Client: The target is a DUF503 domain-containing protein from Candidatus Cloacimonadota.

Target sequence: MKIGNCVVEIYIPNTSTLKEKRSVIKGLKDRIHNKFNVSISEIDKNDNHKHSTIAFVTVSNSSRYTDKILAQVIKFMEKQKQFEIISYNTEIF

Starting nanobody: QVQLVESGGGLVQAGGSLRLSCAASGIIDDIAVMAWYRQDPGKQRALVARIYDNGNIFYDDSVKGRFTISRDNAKNTVHLQMNSLKPEDTAVYYCNAFLRSDYESYWGQGTQVTVSS

A model of the two together, with the target as the first chain:
Amino acid sequence: MKIGNCVVEIYIPNTSTLKEKRSVIKGLKDRIHNKFNVSISEIDKNDNHKHSTIAFVTVSNSSRYTDKILAQVIKFMEKQKQFEIISYNTEIF
Amino acid sequence: QVQLVESGGGLVQAGGSLRLSCAASGIIDDIAVMAWYRQDPGKQRALVARIYDNGNIFYDDSVKGRFTISRDNAKNTVHLQMNSLKPEDTAVYYCNAFLRSDYESYWGQGTQVTVSS
Repeated sequence: MKIGNCVVEIYIPNTSTLKEKRSVIKGLKDRIHNKFNVSISEIDKNDNHKHSTIAFVTVSNSSRYTDKILAQVIKFMEKQKQFEIISYNTEIF
Repeated sequence: QVQLVESGGGLVQAGGSLRLSCAASGIIDDIAVMAWYRQDPGKQRALVARIYDNGNIFYDDSVKGRFTISRDNAKNTVHLQMNSLKPEDTAVYYCNAFLRSDYESYWGQGTQVTVSS
């Protein structure tokens, strides 16, 4: 069993309120759930309207396949225009 | 008071190479991300490549395998080695940096790249 996780820090430049941020985060989570077999959640900075720390995880029996899925999710996020990725770190157990 | 200055643009024939450089100056503490964007006339800036302070890199699919991004943290400089250039690569290229110290994004003035057929 191989568990892959990625912790991503994002900056959301065009929000003025937490309501606007929550809408961006919900839309991102919905699109990721529709395309990828991962569990995804905001894990920090929930009360900050410009920033979010997001984690996503997946599992398989192959480190190579797990790494591929995590990379595909990051690539998808890099193409989104509503936020910028500031950093991300990937681990496979 | 951070300034980004690009250099290395110019005119080159198709199949040729250019190396873009961008140096950050001023009060610089923690640059989380440096990037190159391009802008075609009448369009929004599009991401070409990003490099994170931990070494993670992203390339747009259209340049992967032809362009190489690198950064020199000691000099606060980012480079874009552009090989196998095509006329479609003609654009104004902008340097971008995001500083963790003030959570602000900074942009250079842009440098023109022109690839003749």

Consultant: All structures and outcomes here are computed rather than measured, and changes in binding reflect how a structure prediction model rates each variant's interface.

Client: Numbering sequentially along each chain, the first round gives the binder phenylalanine in place of Tyr52, leucine in place of Asn56, phenylalanine in place of Ile57 and methionine in place of Tyr103. What happens?

Consultant: It comes out far behind in the prediction, with no reliable pose. In the starting binder's CDR2, Tyr52 hydrogen-bonds to target Glu78 and Asn56 to the backbone of target Tyr88. Neither replacement side chain can do that, which may explain the drop. Ile57 only grazes Tyr88, while CDR3's Tyr103 rests on target His51.

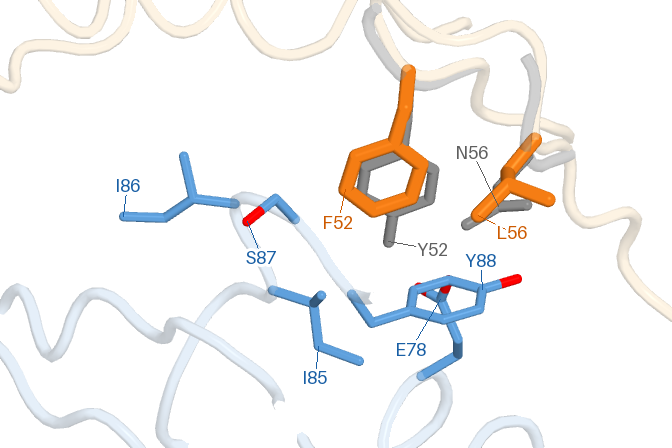
Phenylalanine at 52 and leucine at 56, overlaid on the earlier pose near target Glu78 and Tyr88, with old side chains gray, new ones orange and target residues blue. In every panel, a dashed line is a polar contact in that particular model; the discussion ignores those that don't recur across predictions.

Client: What about leucine in place of Val33, glutamine in place of Asn56, threonine in place of Phe98 and aspartate in place of Tyr103?

Consultant: The predicted effect is strongly negative, and the pose is uncertain. Binder Val33 and Phe98 normally contact target Ile86, with Phe98 also covering Tyr11. Threonine offers less nonpolar surface there, and glutamine may be too long for Asn56's backbone bond, but blame cannot be separated.

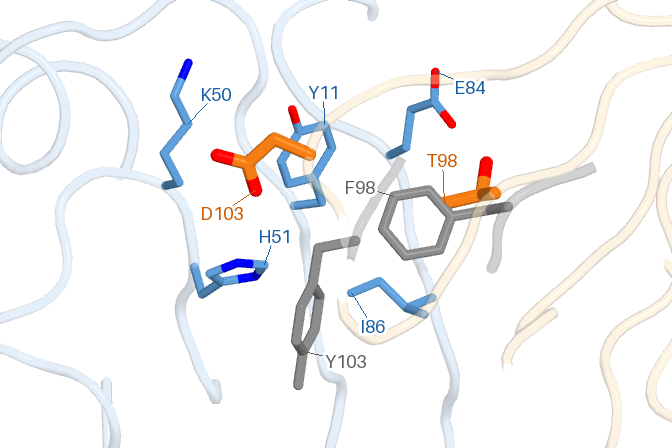
Aspartate at 103 and threonine at 98, overlaid on the earlier pose near target Tyr11, His51 and Ile86.

Client: And alanine in place of Val33 in CDR1, with phenylalanine in place of Tyr103?

Consultant: This ranks better and becomes the running best. Ala33 only brushes target Ile86, but Phe103 extends beyond His51 to Tyr11 and Ile86. Binder Glu104 and Ser105 also gain contact with Tyr11, although Arg50 loses its bonds to target Glu84 and the Ile85 backbone. Broader CDR3 packing plausibly outweighs those losses.

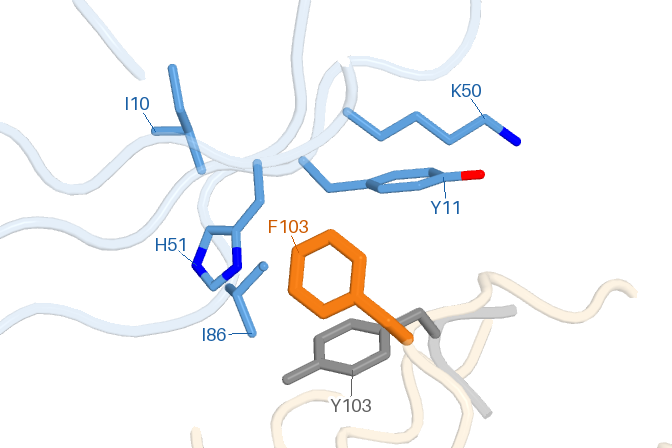
Phenylalanine replacing Tyr103 beside target Tyr11, His51 and Ile86.

Client: From there, valine in place of Arg50 in CDR2 and valine in place of Phe103?

Consultant: The pair ranks far worse, leaving no dependable pose. Valine cannot make Arg50's salt bridge to target Glu78, and it is probably too short to cover Phe103's patch.

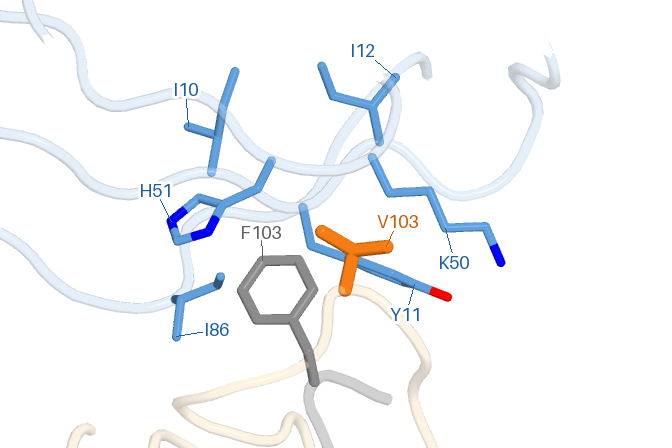
Valine at 103, overlaid on the earlier pose near target Tyr11, His51 and Ile86.

Client: How about tyrosine in place of Phe58 in CDR2 and isoleucine in place of Leu99 in CDR3?

Consultant: That comes out ahead in the prediction, so both carry forward. Phe58 lies against Glu78 on the target's helix, and tyrosine reaches Lys75 too. Its hydroxyl may suit those charged surroundings. Position 99 has no lasting target contact either way, though an indirect contribution remains possible.

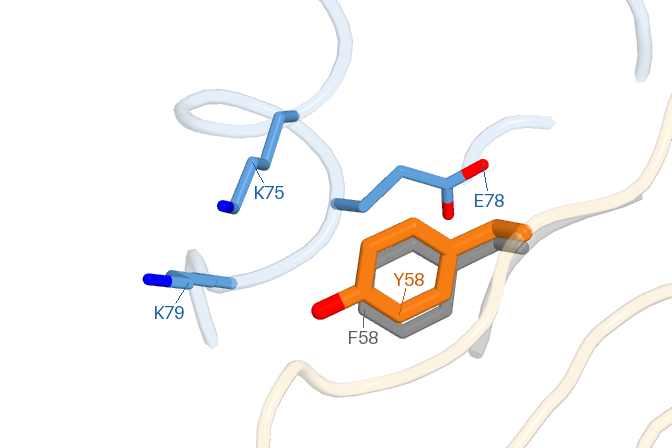
Tyrosine replacing Phe58 near target Lys75, Glu78 and Lys79.

Client: What follows from glutamate in place of Arg50 and histidine in place of Tyr52?

Consultant: A large negative predicted effect, without a trustworthy pose. Glutamate would put a like charge where Arg50 pairs with target Glu78. Histidine is shorter than Tyr52, which reaches Glu78 while lying along the target strand from Ile85 to Tyr88.

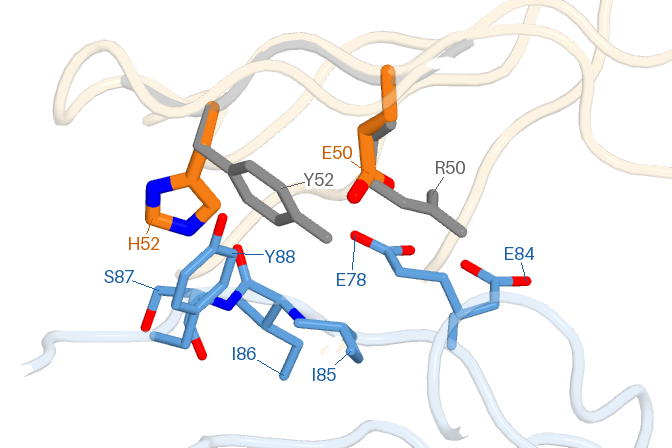
Histidine at 52 and glutamate at 50, overlaid on the earlier pose near target Glu78 and Glu84 to Tyr88.

Client: Suppose we take phenylalanine in place of Tyr52 and leucine in place of Arg100 in CDR3?

Consultant: It ranks worse than the running best. Phe52 keeps the packing along the target strand but loses the hydrogen bond to Glu78. Position 100 merely trades a glancing contact with target Ser87 for one with Ile86, so the missing hydroxyl is the likelier cause.

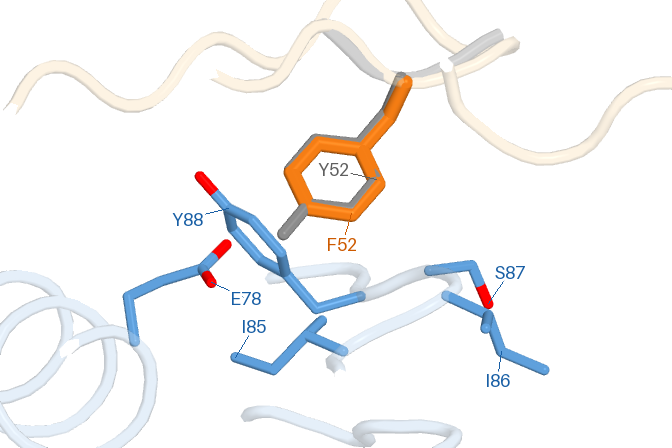
Phenylalanine replacing Tyr52 beside target Glu78 and Ile85 to Tyr88.

Client: And arginine in place of Tyr52, with leucine in place of Phe103?

Consultant: The variant falls far behind in the prediction and has no credible pose. Arginine could in principle pair with target Glu78, but it lacks Tyr52's flat ring for the strand. Leucine may also cover less of Phe103's patch, which by now includes target Lys50.

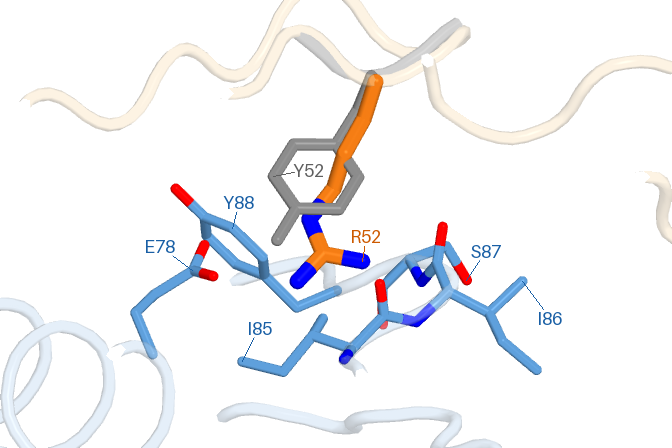
Arginine at 52, overlaid on the earlier pose near target Glu78 and Ile85 to Tyr88.

Client: What about isoleucine in place of Tyr52 and glycine in place of Ser105 in CDR3?

Consultant: These rank much worse, with the placement unresolved. Isoleucine is nonpolar but has neither ring nor hydroxyl. Glycine removes the side chain of Ser105, which touches target Tyr11 and hydrogen-bonds to Glu84. Either loss could matter.

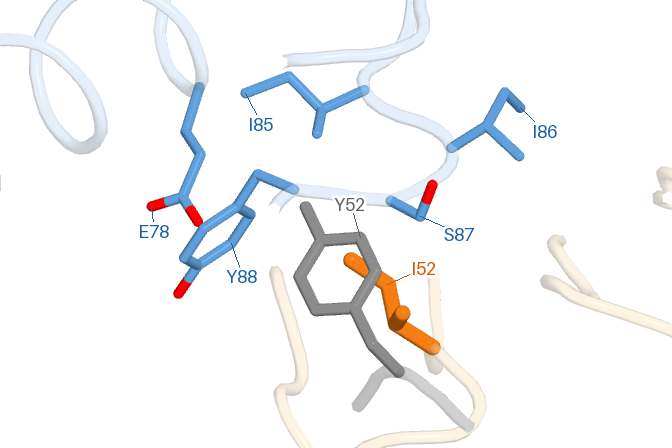
Isoleucine replacing Tyr52 near target Glu78 and Ile85 to Tyr88.

Client: Next, in CDR1, threonine in place of Ile28, serine in place of Asp29 and proline in place of Ile31, plus serine in place of Asn96 in CDR3?

Consultant: The predicted effect is positive, and all four join the running best. None of the new residues contacts the target consistently, and of the old ones only Asn96 grazes it, at Glu84. Elsewhere, binder Arg100 gains a salt bridge to target Glu9 and Phe103 reaches Asn48, while Glu104 loses its hydrogen bond to Tyr11. The loops may settle differently, but the contacts single out no substitution.

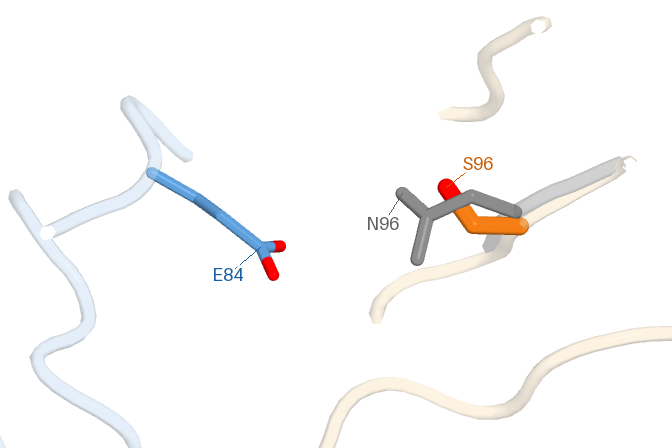
Serine replacing Asn96 near target Glu84.

Client: How do alanine in place of Tyr52 and phenylalanine in place of Asn56 fare?

Consultant: They rank far worse. Ala52 hardly reaches the target strand. Phe56 settles against Ile85, Ile86 and Tyr88, but without Asn56's backbone bond. The binder shifts: its framework finds target Glu84 and Asn14 but loses contacts with Lys81 and Glu78, and the Arg50 salt bridge breaks. A ring at 56 apparently cannot stand in for the original pair.

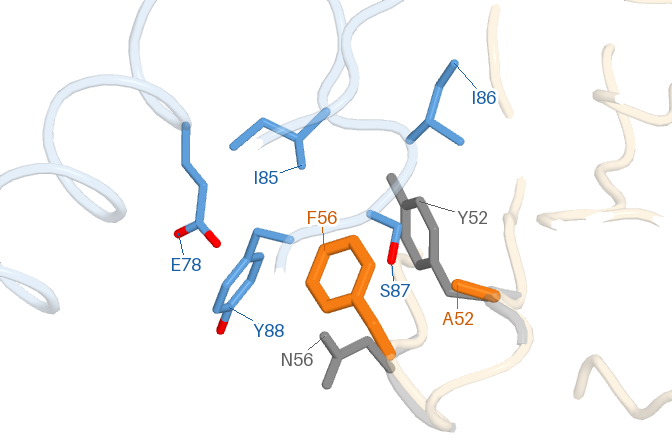
Alanine at 52 and phenylalanine at 56 near target Glu78 and Ile85 to Tyr88, with the old binder overlaid on the new pose.

Client: What of lysine in place of Arg50, isoleucine in place of Tyr52, aspartate in place of Asn56 and phenylalanine in place of Ser105?

Consultant: This set lands far behind in the prediction, with no convincing pose. Lysine keeps the positive charge, but the hydrogen bonds from Tyr52 to target Glu78 and from Ser105 to Glu84 cannot survive, and aspartate lacks Asn56's amide donor. It says little about lysine alone.

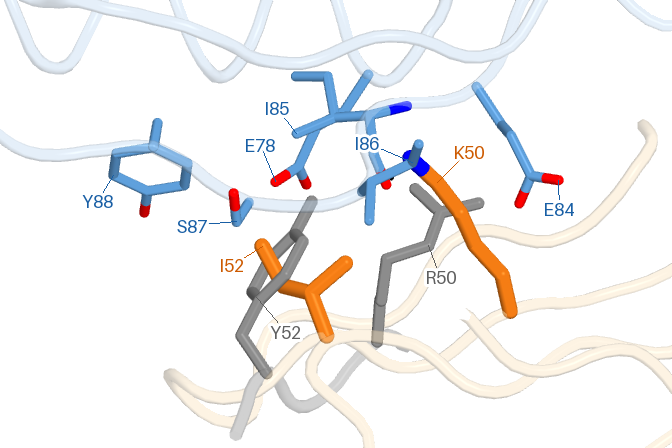
Isoleucine at 52 and lysine at 50 near target Glu78 and Glu84 to Tyr88.

Client: And arginine in place of Asn54 in CDR2, with leucine in place of Phe98?

Consultant: The predicted effect is heavily negative, and no clear pose emerges. Asn54's compact amide hydrogen-bonds to target Asn89 and the Tyr88 backbone, a spacing arginine probably overshoots. Leucine may fit Tyr11 and Ile86 less well than Phe98's ring.

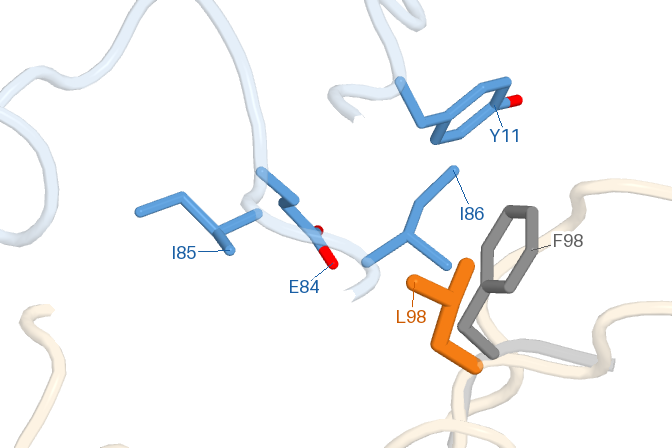
Leucine replacing Phe98 near target Tyr11 and Glu84 to Ile86.

Client: Consider histidine in place of Ala32 in CDR1, tryptophan in place of Tyr52, phenylalanine in place of Asn56 and threonine in place of Arg100.

Consultant: That ranks far worse, with the binder's position in doubt. Ala32 only skims target Ile86, and larger rings at 32, 52 and 56 could crowd that strand. The substitutions also remove the side chains that bond to the Tyr88 backbone and to Glu9.

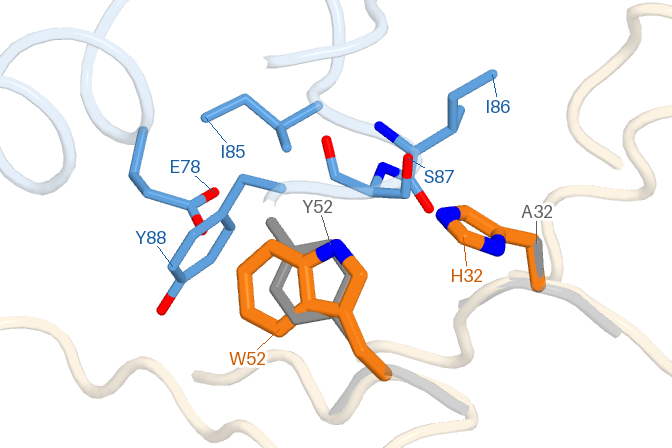
Tryptophan at 52 and histidine at 32, overlaid on the earlier pose near target Glu78 and Ile85 to Tyr88.

Client: What about asparagine in place of Ser96 and glutamine in place of Phe103?

Consultant: The prediction puts it about level, and the running best stays. Gln103 gives up most of the ring's packing but keeps target His51 and adds a hydrogen bond to it through the backbone. Binder Phe98 also reaches His51, Asn96 again grazes Glu84, and Tyr58 loses Lys75. The gains may offset the losses, so a ring at 103 seems dispensable here.

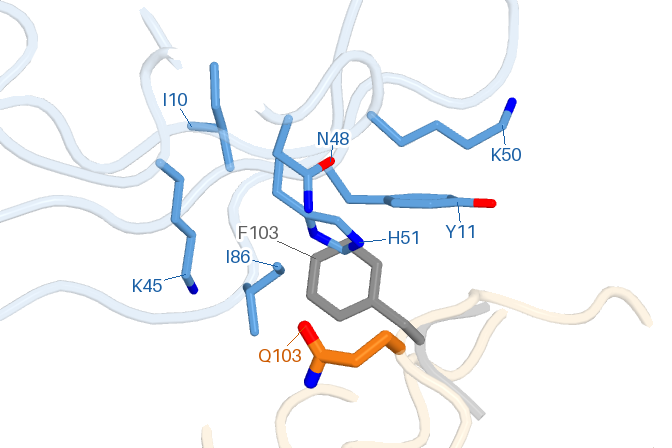
Glutamine replacing Phe103 near target Tyr11, Asn48, Lys50, His51 and Ile86.

Client: And phenylalanine in place of Arg50, with arginine in place of Ser105?

Consultant: The result is far behind in the prediction, with no settled pose. Phenylalanine forfeits the salt bridge to target Glu78. Arginine might pair with Glu84, but could be too bulky where serine fits against Tyr11.

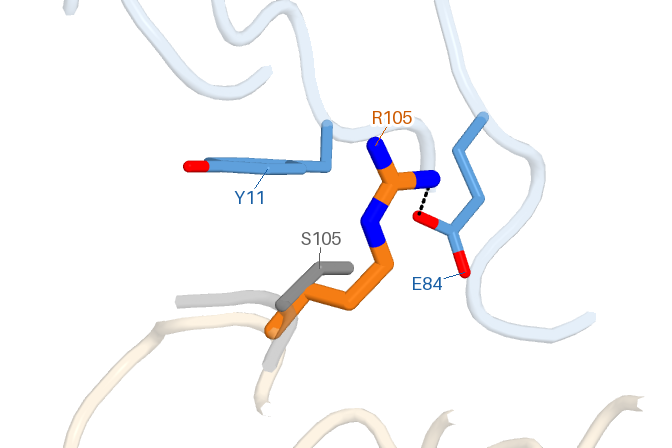
Arginine at 105, overlaid on the earlier pose near target Tyr11 and Glu84.

Client: How about phenylalanine in place of Tyr58 and alanine in place of Phe98?

Consultant: They rank much worse. Phe58 keeps target Glu78 but loses Lys75, and Ala98 keeps Ile86 but loses Tyr11. Binder Phe103 also leaves Tyr11 and Asn48, and Asn56 bonds to Tyr88's side chain instead of its backbone. Binder Ala32 and Glu104 gain some packing. Since earlier designs tolerate Phe58, removing the ring at 98 probably costs more.

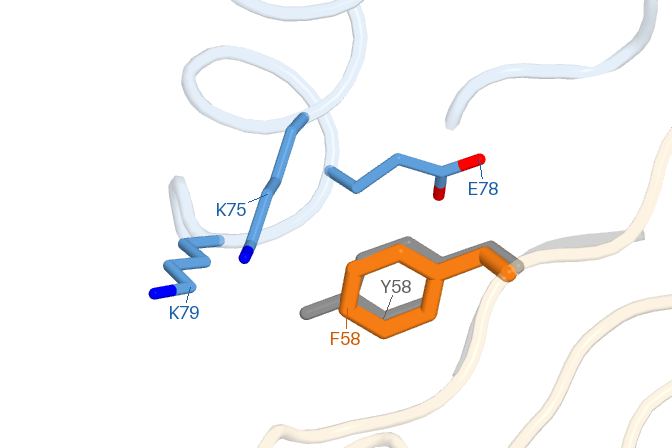
Phenylalanine replacing Tyr58 near target Lys75, Glu78 and Lys79.

Client: What about tryptophan in place of Arg50, arginine in place of Tyr52, leucine in place of Phe103 and phenylalanine in place of Ser105?

Consultant: The predicted effect is strongly negative, with no reliable placement. Both side chains that bond to target Glu78 are replaced, along with Phe103's ring and Ser105's hydroxyl near Tyr11. Moving the positive charge to 52 does not appear to compensate.

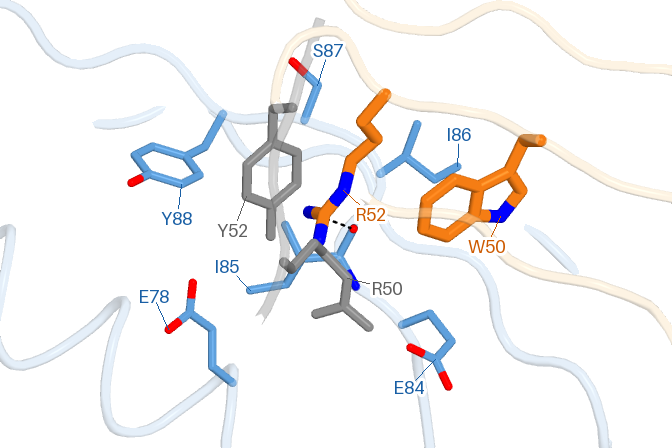
Arginine at 52 and tryptophan at 50, overlaid on the earlier pose near target Glu78 and Glu84 to Tyr88.

Client: Which design is best overall?

Consultant: The one from round ten, carrying Thr28, Ser29, Pro31, Ala33, Tyr58, Ser96, Ile99 and Phe103. It ranks far better than the start, with a confidently predicted interface.

Its sequence: QVQLVESGGGLVQAGGSLRLSCAASGITSDPAAMAWYRQDPGKQRALVARIYDNGNIYYDDSVKGRFTISRDNAKNTVHLQMNSLKPEDTAVYYCSAFIRSDFESYWGQGTQVTVSS

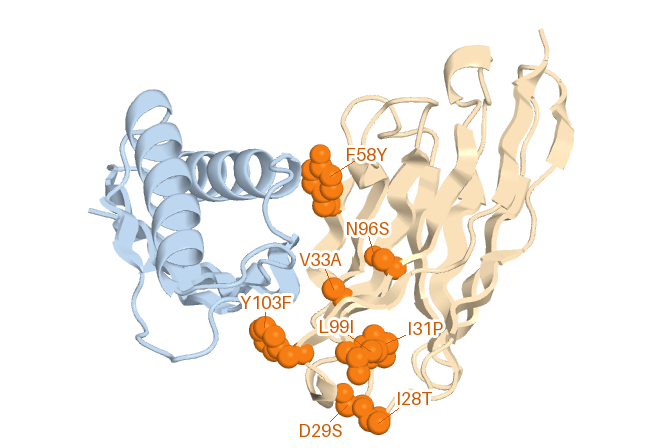
The final complex, with the target pale blue, the binder pale orange and side chains that differ from the start as orange spheres.

Client: So what does this target want from a binder?

Consultant: The predictions favor a CDR2 that grips both helix and strand. That means Arg50's positive charge facing target Glu78, and Tyr52's hydroxyl bonding to Glu78 while its ring covers Ile85 to Tyr88. Short amides at 54 and 56 suit the Tyr88 backbone, and Tyr58 suits Lys75 and Glu78. In the framework, Asp61 pairs with target Lys75, despite binder Lys64's like charge nearby, while Gln44 and Arg45 meet Lys81 and Leu47 meets Glu78.

In CDR3, they favor a ring at 98 against target Tyr11 and Ile86, Arg100 opposite Glu9, and a small polar side chain at 105 near Glu84. Position 103 takes phenylalanine beside His51, or glutamine when accompanied by Asn96.

They discourage replacing Arg50, Tyr52, Asn54, Asn56, Phe98 or Ser105, since every variant that does so ranks worse. Those substitutions always come in combinations, however, so each position's importance remains an inference.